Mutations in a minibinder against UPF0311 protein EHM87_19750

The binder covers a patch of strands and loops on UPF0311 protein EHM87_19750, from Pseudomonadota. Valine, leucine and proline provide nonpolar surface there, alongside charged side chains and backbone groups available for hydrogen bonding.

Target sequence: MNAASPSAAVPTGAEPSSDATAVPAPVTLEPPGLAHLCDLVVTVSPALEAGQGPFGLRRVIPITGGVVRGPAMRGRVLPAGADFQVLTGGITSAHLDARYLIELDDGACIFVHNTALRHASAEVSGALMRGDPVPPEAVYFRCQPRFETGDPRWSWLGERQFIGRGERLPGAVRLTFWQVL

The binder has 71 residues and meets this patch with its first two helices and the loop between them.

Starting sequence: MSRAEREHNRRQAEYYLESFRQFVREDYPVEVLEHFVENFRHQAEDVGGSRAMERALAELERLLEEYRRRQ

Structure prediction before any mutation:
């Protein structure tokens, strides 16, 4: 391959490229749009720790309630569920796996399975673990929620992908979810 | 209790007070604020003997009562 580069004769450019069997070149697709789905505040109890296991430092953070607001989705977080966390890289990467129910104002119940990565420097991660305030821009906190419901008004949630971002507050997590268009 | 622990408790107390005031400004349901104060009460009890946290808890409870009366 590179053996021809220093003294490389220019390959003949006469070779046709109109062959019907040619594989098209890769192209860059347009980035998907995002539509605001909702904002949440999820209230939590202090972490319960199981310690260092084979997959990292295991924590479980009970969910005690919360609120959902948004253009289409309004309701409350039910006090049933938890965030199942594993910390890796010491404490700098948190792998979050939250599972809970929301009850919307129209009576629909939606199961939320929200997985996320939260990553920050060792200094900022230490502050997070102590419960100290940190600038939101110092923390990478992104999530990909999935939804399950038996309510036909909301079954379309199973036909779309969603992303979000989070911010840790004292005793709570603030989240915003968007539909990937 | 060490100097570092007292400083941490003071910062936690201030952080909870600021966050509560923000929730009030955002007009959150009183039930969310009740859970917020209950979580802090739990922390203050677990620490035990922190004047900063005890004062913040008393202030949070006063602010919550004010918020309830406005409803």
């Amino acid at each position: 391959m590179n053996a021809a580069s220093p003294s490389a004769a220019v390959p003949t450019g006469a070779e046709p490229s109109s062959d019907a069997t040619a594989v098209p070149a890769p192209v860059t697709l347009e980035p998907p749009g995002l539509a605001h789905l909702c904002d949440l505040v999820v209230t939590v109890s202090p972490a319960l720790e199981a310690g260092q296991g084979p997959f990292g430092l295991r924590r479980v953070i009970p969910i005690t309630g919360g609120v959902v607001r948004g253009p289409a989705m309004r309701g409350r977080v039910l006090p049933a569920g938890a965030d199942f966390q594993v910390l890796t890289g010491g404490i700098t990467s948190a792998h979050l796996d939250a599972r809970y129910l929301i009850e919307l104002d129209d009576g629909a119940c939606i199961f939320v399975h929200n997985t996320a990565l939260r990553h920050a420097s060792a200094e900022v991660s230490g502050a997070l673990m102590r419960g100290d305030p940190v600038p939101p821009e110092a923390v990478y906190f992104r999530c990909q929620p999935r939804f399950e419901t038996g309510d036909p008004r909301w079954s379309w949630l199973g036909e779309r992908q969603f992303i979000g971002r989070g911010e840790r507050l004292p005793g709570a997590v603030r989240l915003t979810f968007w539909q990937v268009l | 209790m060490s100097r570092a622990e007292r400083e941490h408790n003071r910062r936690q107390a201030e952080y909870y007070l600021e966050s509560f005031r923000q929730f009030v400004r955002e007009d959150y349901p009183v039930e969310v604020l009740e859970h917020f104060v209950e979580n802090f009460r739990h922390q203050a009890e677990d620490v035990g003997g922190s004047r900063a946290m005890e004062r913040a808890l008393a202030e949070l409870e006063r602010l919550l009562e004010e918020y309830r009366r406005r409803q």

All structures and outcomes here come from computation on the modelled interface, and none was measured experimentally. Each mutant is made from the best design so far, called the template, and compared with it. Mutations are always in the binder.

Q: In helix 1, R11 forms a salt bridge with target D132, and Q12 rests against target G131. What follows from R11->D with Q12->H?

A: The mutant ranks worse and cannot be placed reliably on the target. Aspartate may repel target D132 where arginine attracted it, though the histidine could also contribute.

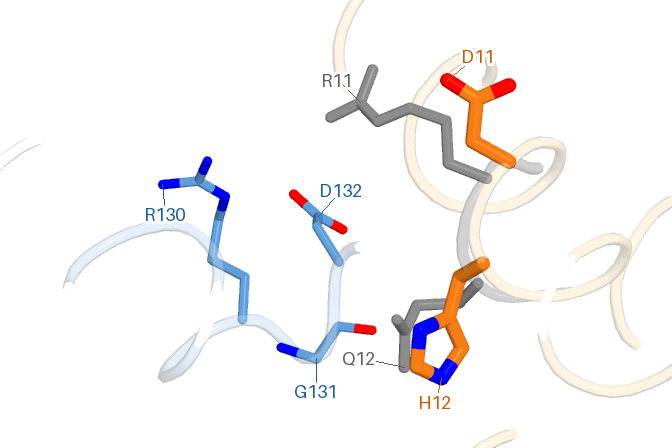
R11->D and Q12->H beside target R130, G131 and D132, with old side chains gray, new ones orange and target residues blue. Here and below, any dashes link polar atoms that lie close in one sampled model; the text counts only contacts that most of the models share.

Q: Y16, in helix 1, lies against target P170 and hydrogen-bonds to the backbone of target G171. How does Y16->L fare?

A: It is a far poorer predicted binder, with no dependable pose. Leucine lacks both the flat ring and the hydroxyl, so nonpolar character alone seems insufficient here.

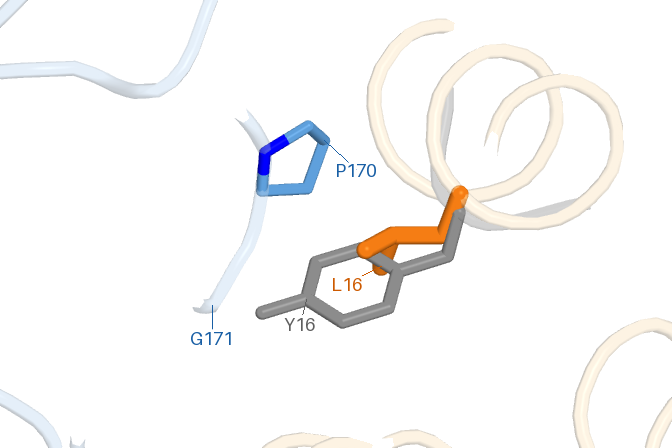
Y16->L beside target P170 and G171.

Q: Also in helix 1, Q22 has no steady target contact, while E26 makes a salt bridge with target R174 and a backbone hydrogen bond to target R69. What do Q22->M and E26->L do together?

A: The modelled interaction gets much weaker, and its geometry is uncertain. Losing the charge pair is a plausible cause, although neither mutation is tested alone.

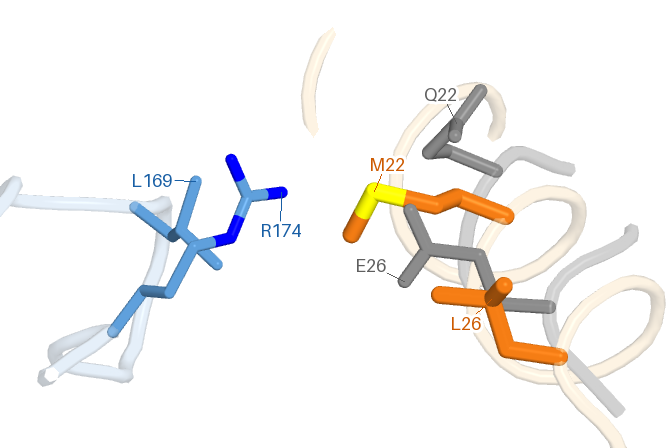
Q22->M and E26->L with target L169 and R174.

Q: S19 in helix 1 touches target P170, and P29 in the loop touches target V67. What is the effect of S19->M with P29->T?

A: This mutant ranks far worse, and no clear binding arrangement emerges. Methionine may be too long for the space beside target P170, threonine may disturb the loop, or both.

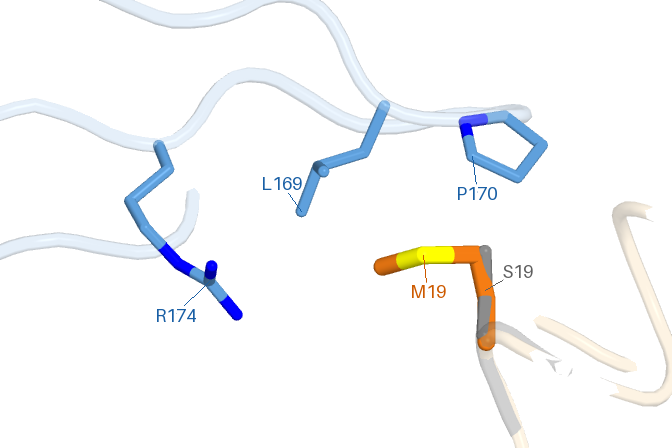
S19->M laid onto the template's pose, with target L169, P170 and R174.

Q: F23, in helix 1, sits against target V41 and L169. What happens with F23->M?

A: The mutant is predicted to bind worse, and its placement is unsure. A flexible methionine probably covers this nonpolar patch less well than a broad, rigid ring.

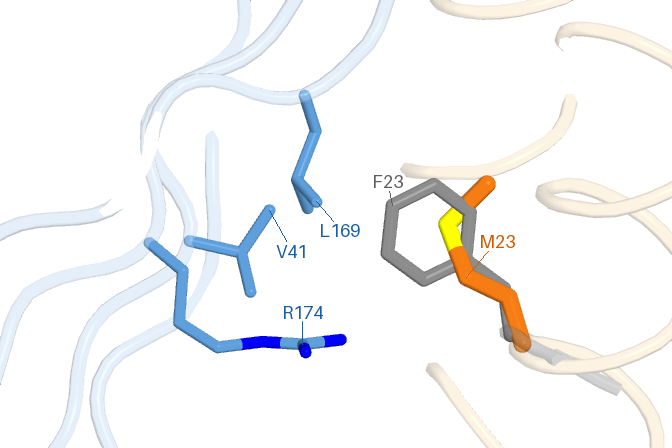
F23->M laid onto the template's pose, with target V41, L169 and R174.

Q: Q12 contacts target G131, and P29 contacts target V67. How does Q12->N with P29->G compare?

A: It ranks about the same, so the template stays. N12 only grazes target G131, G29 has no steady contact, and binder H8 loses its hydrogen bond to the backbone of target R130. These contacts appear dispensable in this combination.

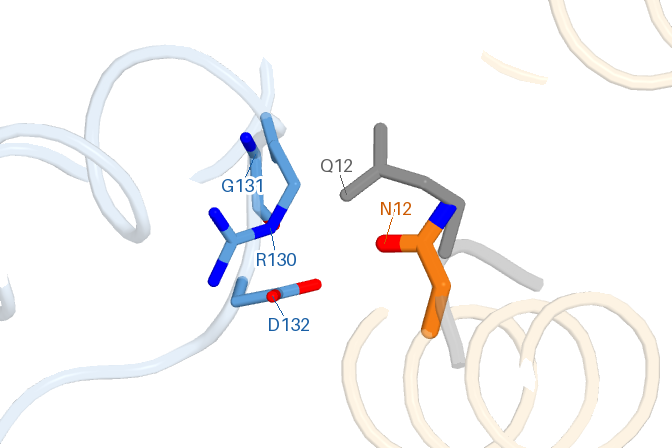
Q12->N beside target R130, G131 and D132.

Q: Y15, in helix 1, spans target D132, P133 and P170, while E26 engages target R69 and R174. What comes of Y15->R with E26->Y?

A: The result is a much poorer predicted binder that lacks a trustworthy pose. One mutation removes a ring from between two target prolines and the other removes a salt bridge, so either could be responsible.

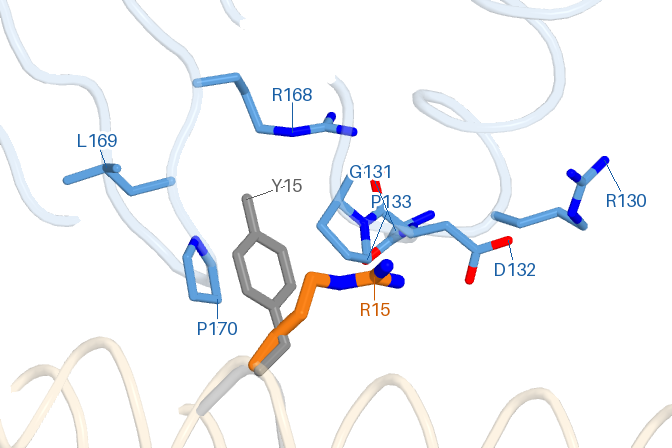
Y15->R laid onto the template's pose, with target residues including D132, P133 and P170.

Q: S19 lies against target P170, while H42 in helix 2 has no steady target contact. What do S19->T and H42->Q bring?

A: The mutant ranks better and becomes the template. T19 still touches target P170, Q42 has no steady contact in this model, and binder Q12 no longer rests on target G131. The contacts do not explain the gain, though threonine's extra methyl group may fit the proline more snugly.

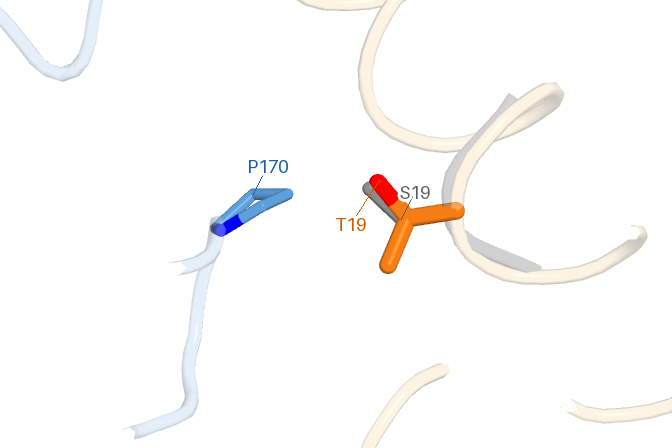
S19->T beside target P170.

Q: Y15 covers target D132, P133 and P170. H35, in helix 2, touches target T43 and T64 and hydrogen-bonds to the latter's backbone. What happens with Y15->W and H35->N?

A: The modelled interaction gets much stronger, and both mutations enter the template. W15 keeps the tyrosine's contacts and reaches target L169, while N35 keeps the histidine's and adds a hydrogen bond to target T43. Elsewhere, binder Y28 gains contact with target R69 and a hydrogen bond to target R174, and binder N39 meets target G171. The broader ring and compact amide may seat the binder better, but their shares cannot be separated.

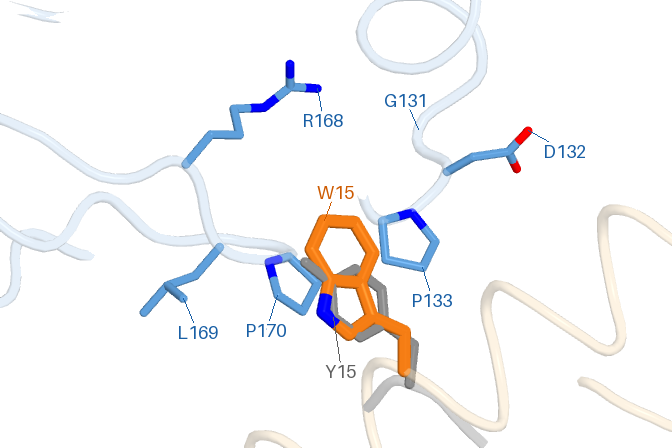
Y15->W with target residues including D132, P133, L169 and P170.

Q: F36, in helix 2, leans on target P170. What does F36->L do?

A: It gives a better predicted binder and is carried forward. L36 only brushes target P170, so added contact does not account for the result. Perhaps a smaller side chain lets its neighbours settle around the proline.

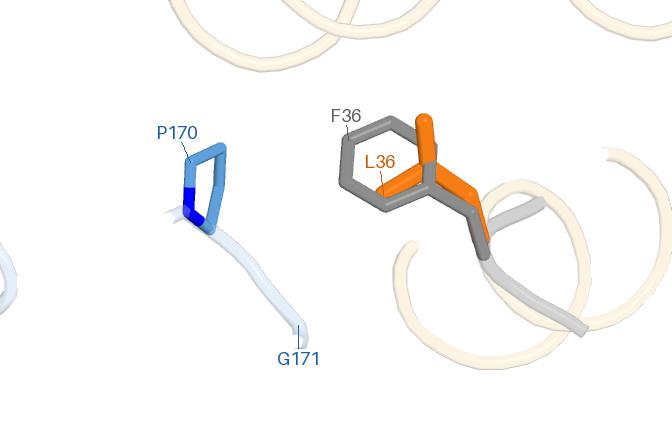
F36->L beside target P170 and G171.

Q: E26 bonds to target R69 and R174. Y28, in the loop, lies against target V41, V67 and R69 and hydrogen-bonds to target R174. How does E26->Y with Y28->R fare?

A: It is predicted to bind far worse, and its position on the target is unresolved. Removing a negative charge and adding a positive one near two target arginines probably creates repulsion, and the lost ring at position 28 may matter too.

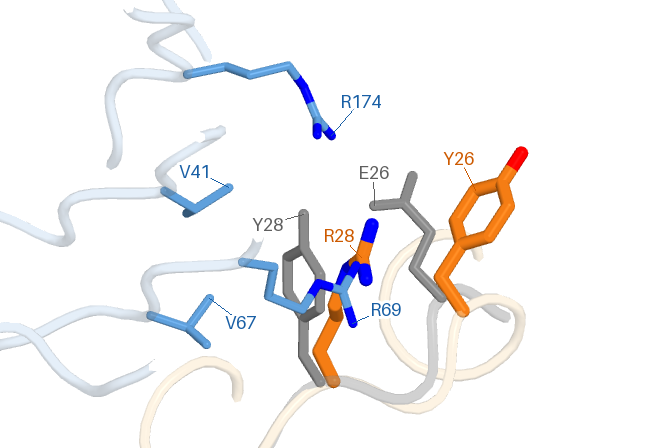
E26->Y and Y28->R laid onto the template's pose, with target V41, V67, R69 and R174.

Q: In the current template, Y16 rests on target P170. What is the effect of Y16->H?

A: Predicted binding is about unchanged, and the template keeps tyrosine. H16 holds the proline contact. Binder W15 trades target R168 for G131, binder L36 reaches target G171, and binder H8 loses its hydrogen bond to target D132. Given the earlier leucine result, a flat ring seems to be what position 16 needs.

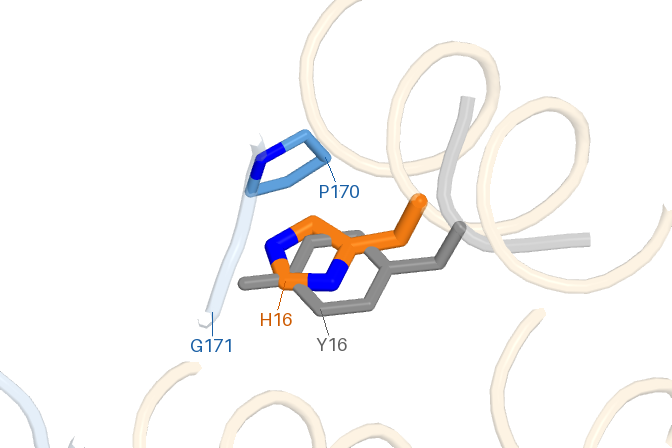
Y16->H beside target P170 and G171.

Q: In helix 2, N35 hydrogen-bonds to target T43 and the backbone of target T64. N39 bonds to the backbone of target V44 and touches target G171. What follows from N35->L with N39->E?

A: The modelled interaction gets weaker. L35 touches target T43 and G65, and E39 touches target P46, but their hydrogen bonds are gone, which likely explains the decline. Binder R11 also comes close to the like charge of target R130.

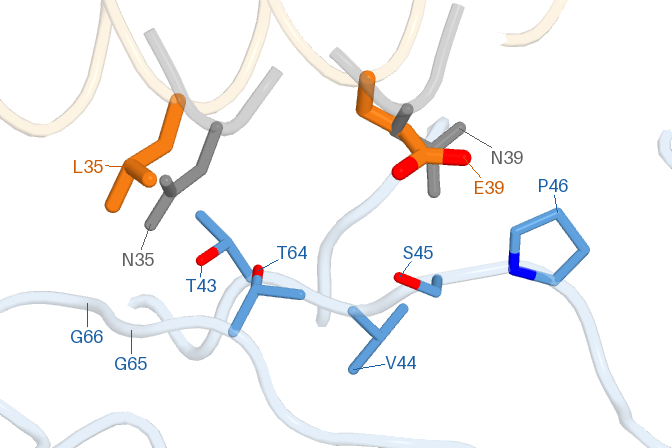
N35->L and N39->E with target residues including T43, V44, P46 and T64.

Q: The loop residue P29 sits against target V67. What happens with P29->L alone?

A: The mutant ranks far worse, with no reliable pose. Glycine was tolerated here alongside Q12->N, so losing the proline's contact is an unlikely explanation. A branched side chain may not fit this loop, which would also agree with the threonine mutant.

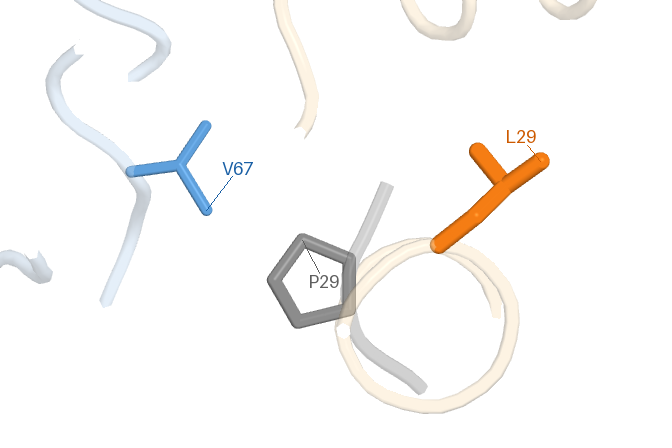
P29->L beside target V67.

Q: H8, in helix 1, touches target R130 and hydrogen-bonds to its backbone and to target D132. How does H8->Q compare?

A: It ranks about level with the template and is not adopted. Q8 keeps both interactions with target R130 but lacks the bond to target D132, which suggests that this bond adds little.

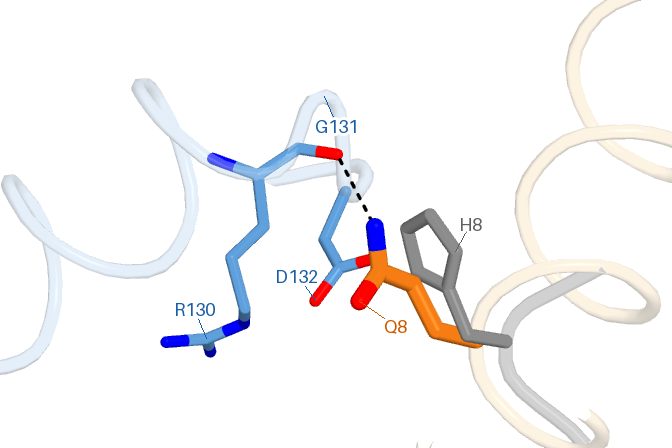
H8->Q beside target R130, G131 and D132.

Q: R11 pairs with target D132, and N35 hydrogen-bonds to target T43 and T64. What do R11->V and N35->A do together?

A: They make a poorer predicted binder. V11 touches target P133 and A35 touches target T43, but these nonpolar contacts apparently fail to replace the salt bridge and hydrogen bonds. Either loss could dominate.

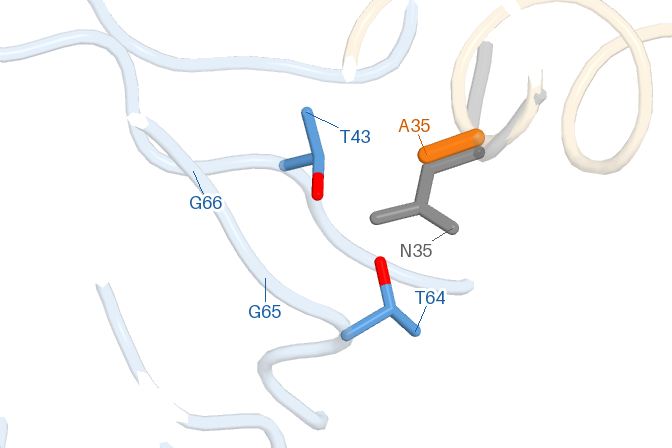
N35->A with target T43, T64, G65 and G66.

Q: W15 spreads over target D132, P133, R168, L169 and P170, while D27 in the loop just grazes target R69. What comes of W15->F with D27->A?

A: The ranking hardly moves, and the template is retained. F15 keeps target D132, P133 and P170, A27 makes a backbone hydrogen bond to target R69, and binder Q12 gains contacts with target G131 and D132. A smaller ring may suffice at position 15, unless these gains mask a loss.

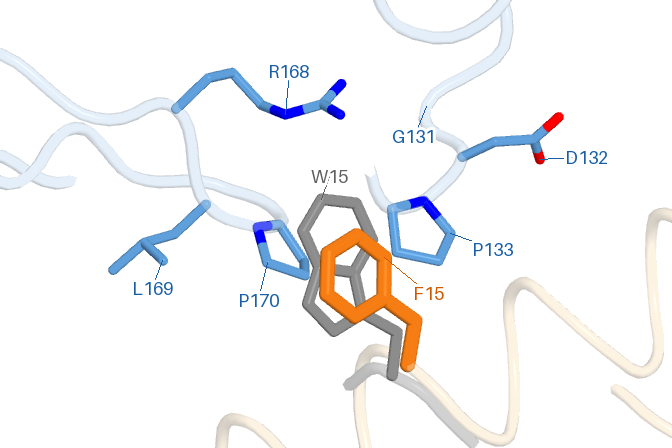
W15->F with target residues including D132, P133, R168, L169 and P170.

The best design overall carries Y15->W, S19->T, H35->N, F36->L and H42->Q. It is predicted to bind far better than the starting design, and its interface is modelled with confidence.

Final sequence: MSRAEREHNRRQAEWYLETFRQFVREDYPVEVLENLVENFRQQAEDVGGSRAMERALAELERLLEEYRRRQ

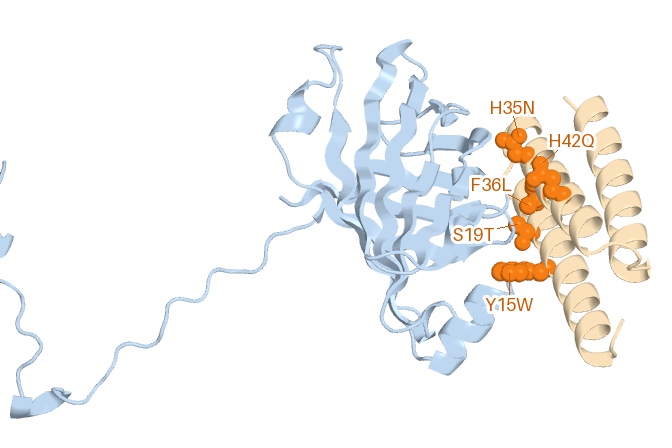
The final complex, with the target pale blue, the binder pale orange and side chains that differ from the start as orange spheres.

Against this target, the predictions favor rings over the nonpolar surface: an aromatic residue at binder position 15 between target P133 and P170, tyrosine or histidine at 16, and phenylalanine at 23 against target V41 and L169. Modest size seems to suit the other positions near target P170, with leucine preferred to phenylalanine at 36 and, less certainly, threonine at 19.

The predictions also favor matched polar partners, though this evidence comes from paired mutations. Binder R11 faces target D132, binder E26 and Y28 face target R69 and R174, and asparagines at binder positions 35 and 39 hydrogen-bond to the target's strands. Changes to avoid are leucine at 16 or 29, methionine at 23 and, probably, a long side chain at 19, loss of those asparagines, or charges that repel target D132 or the target arginines beside the binder's loop.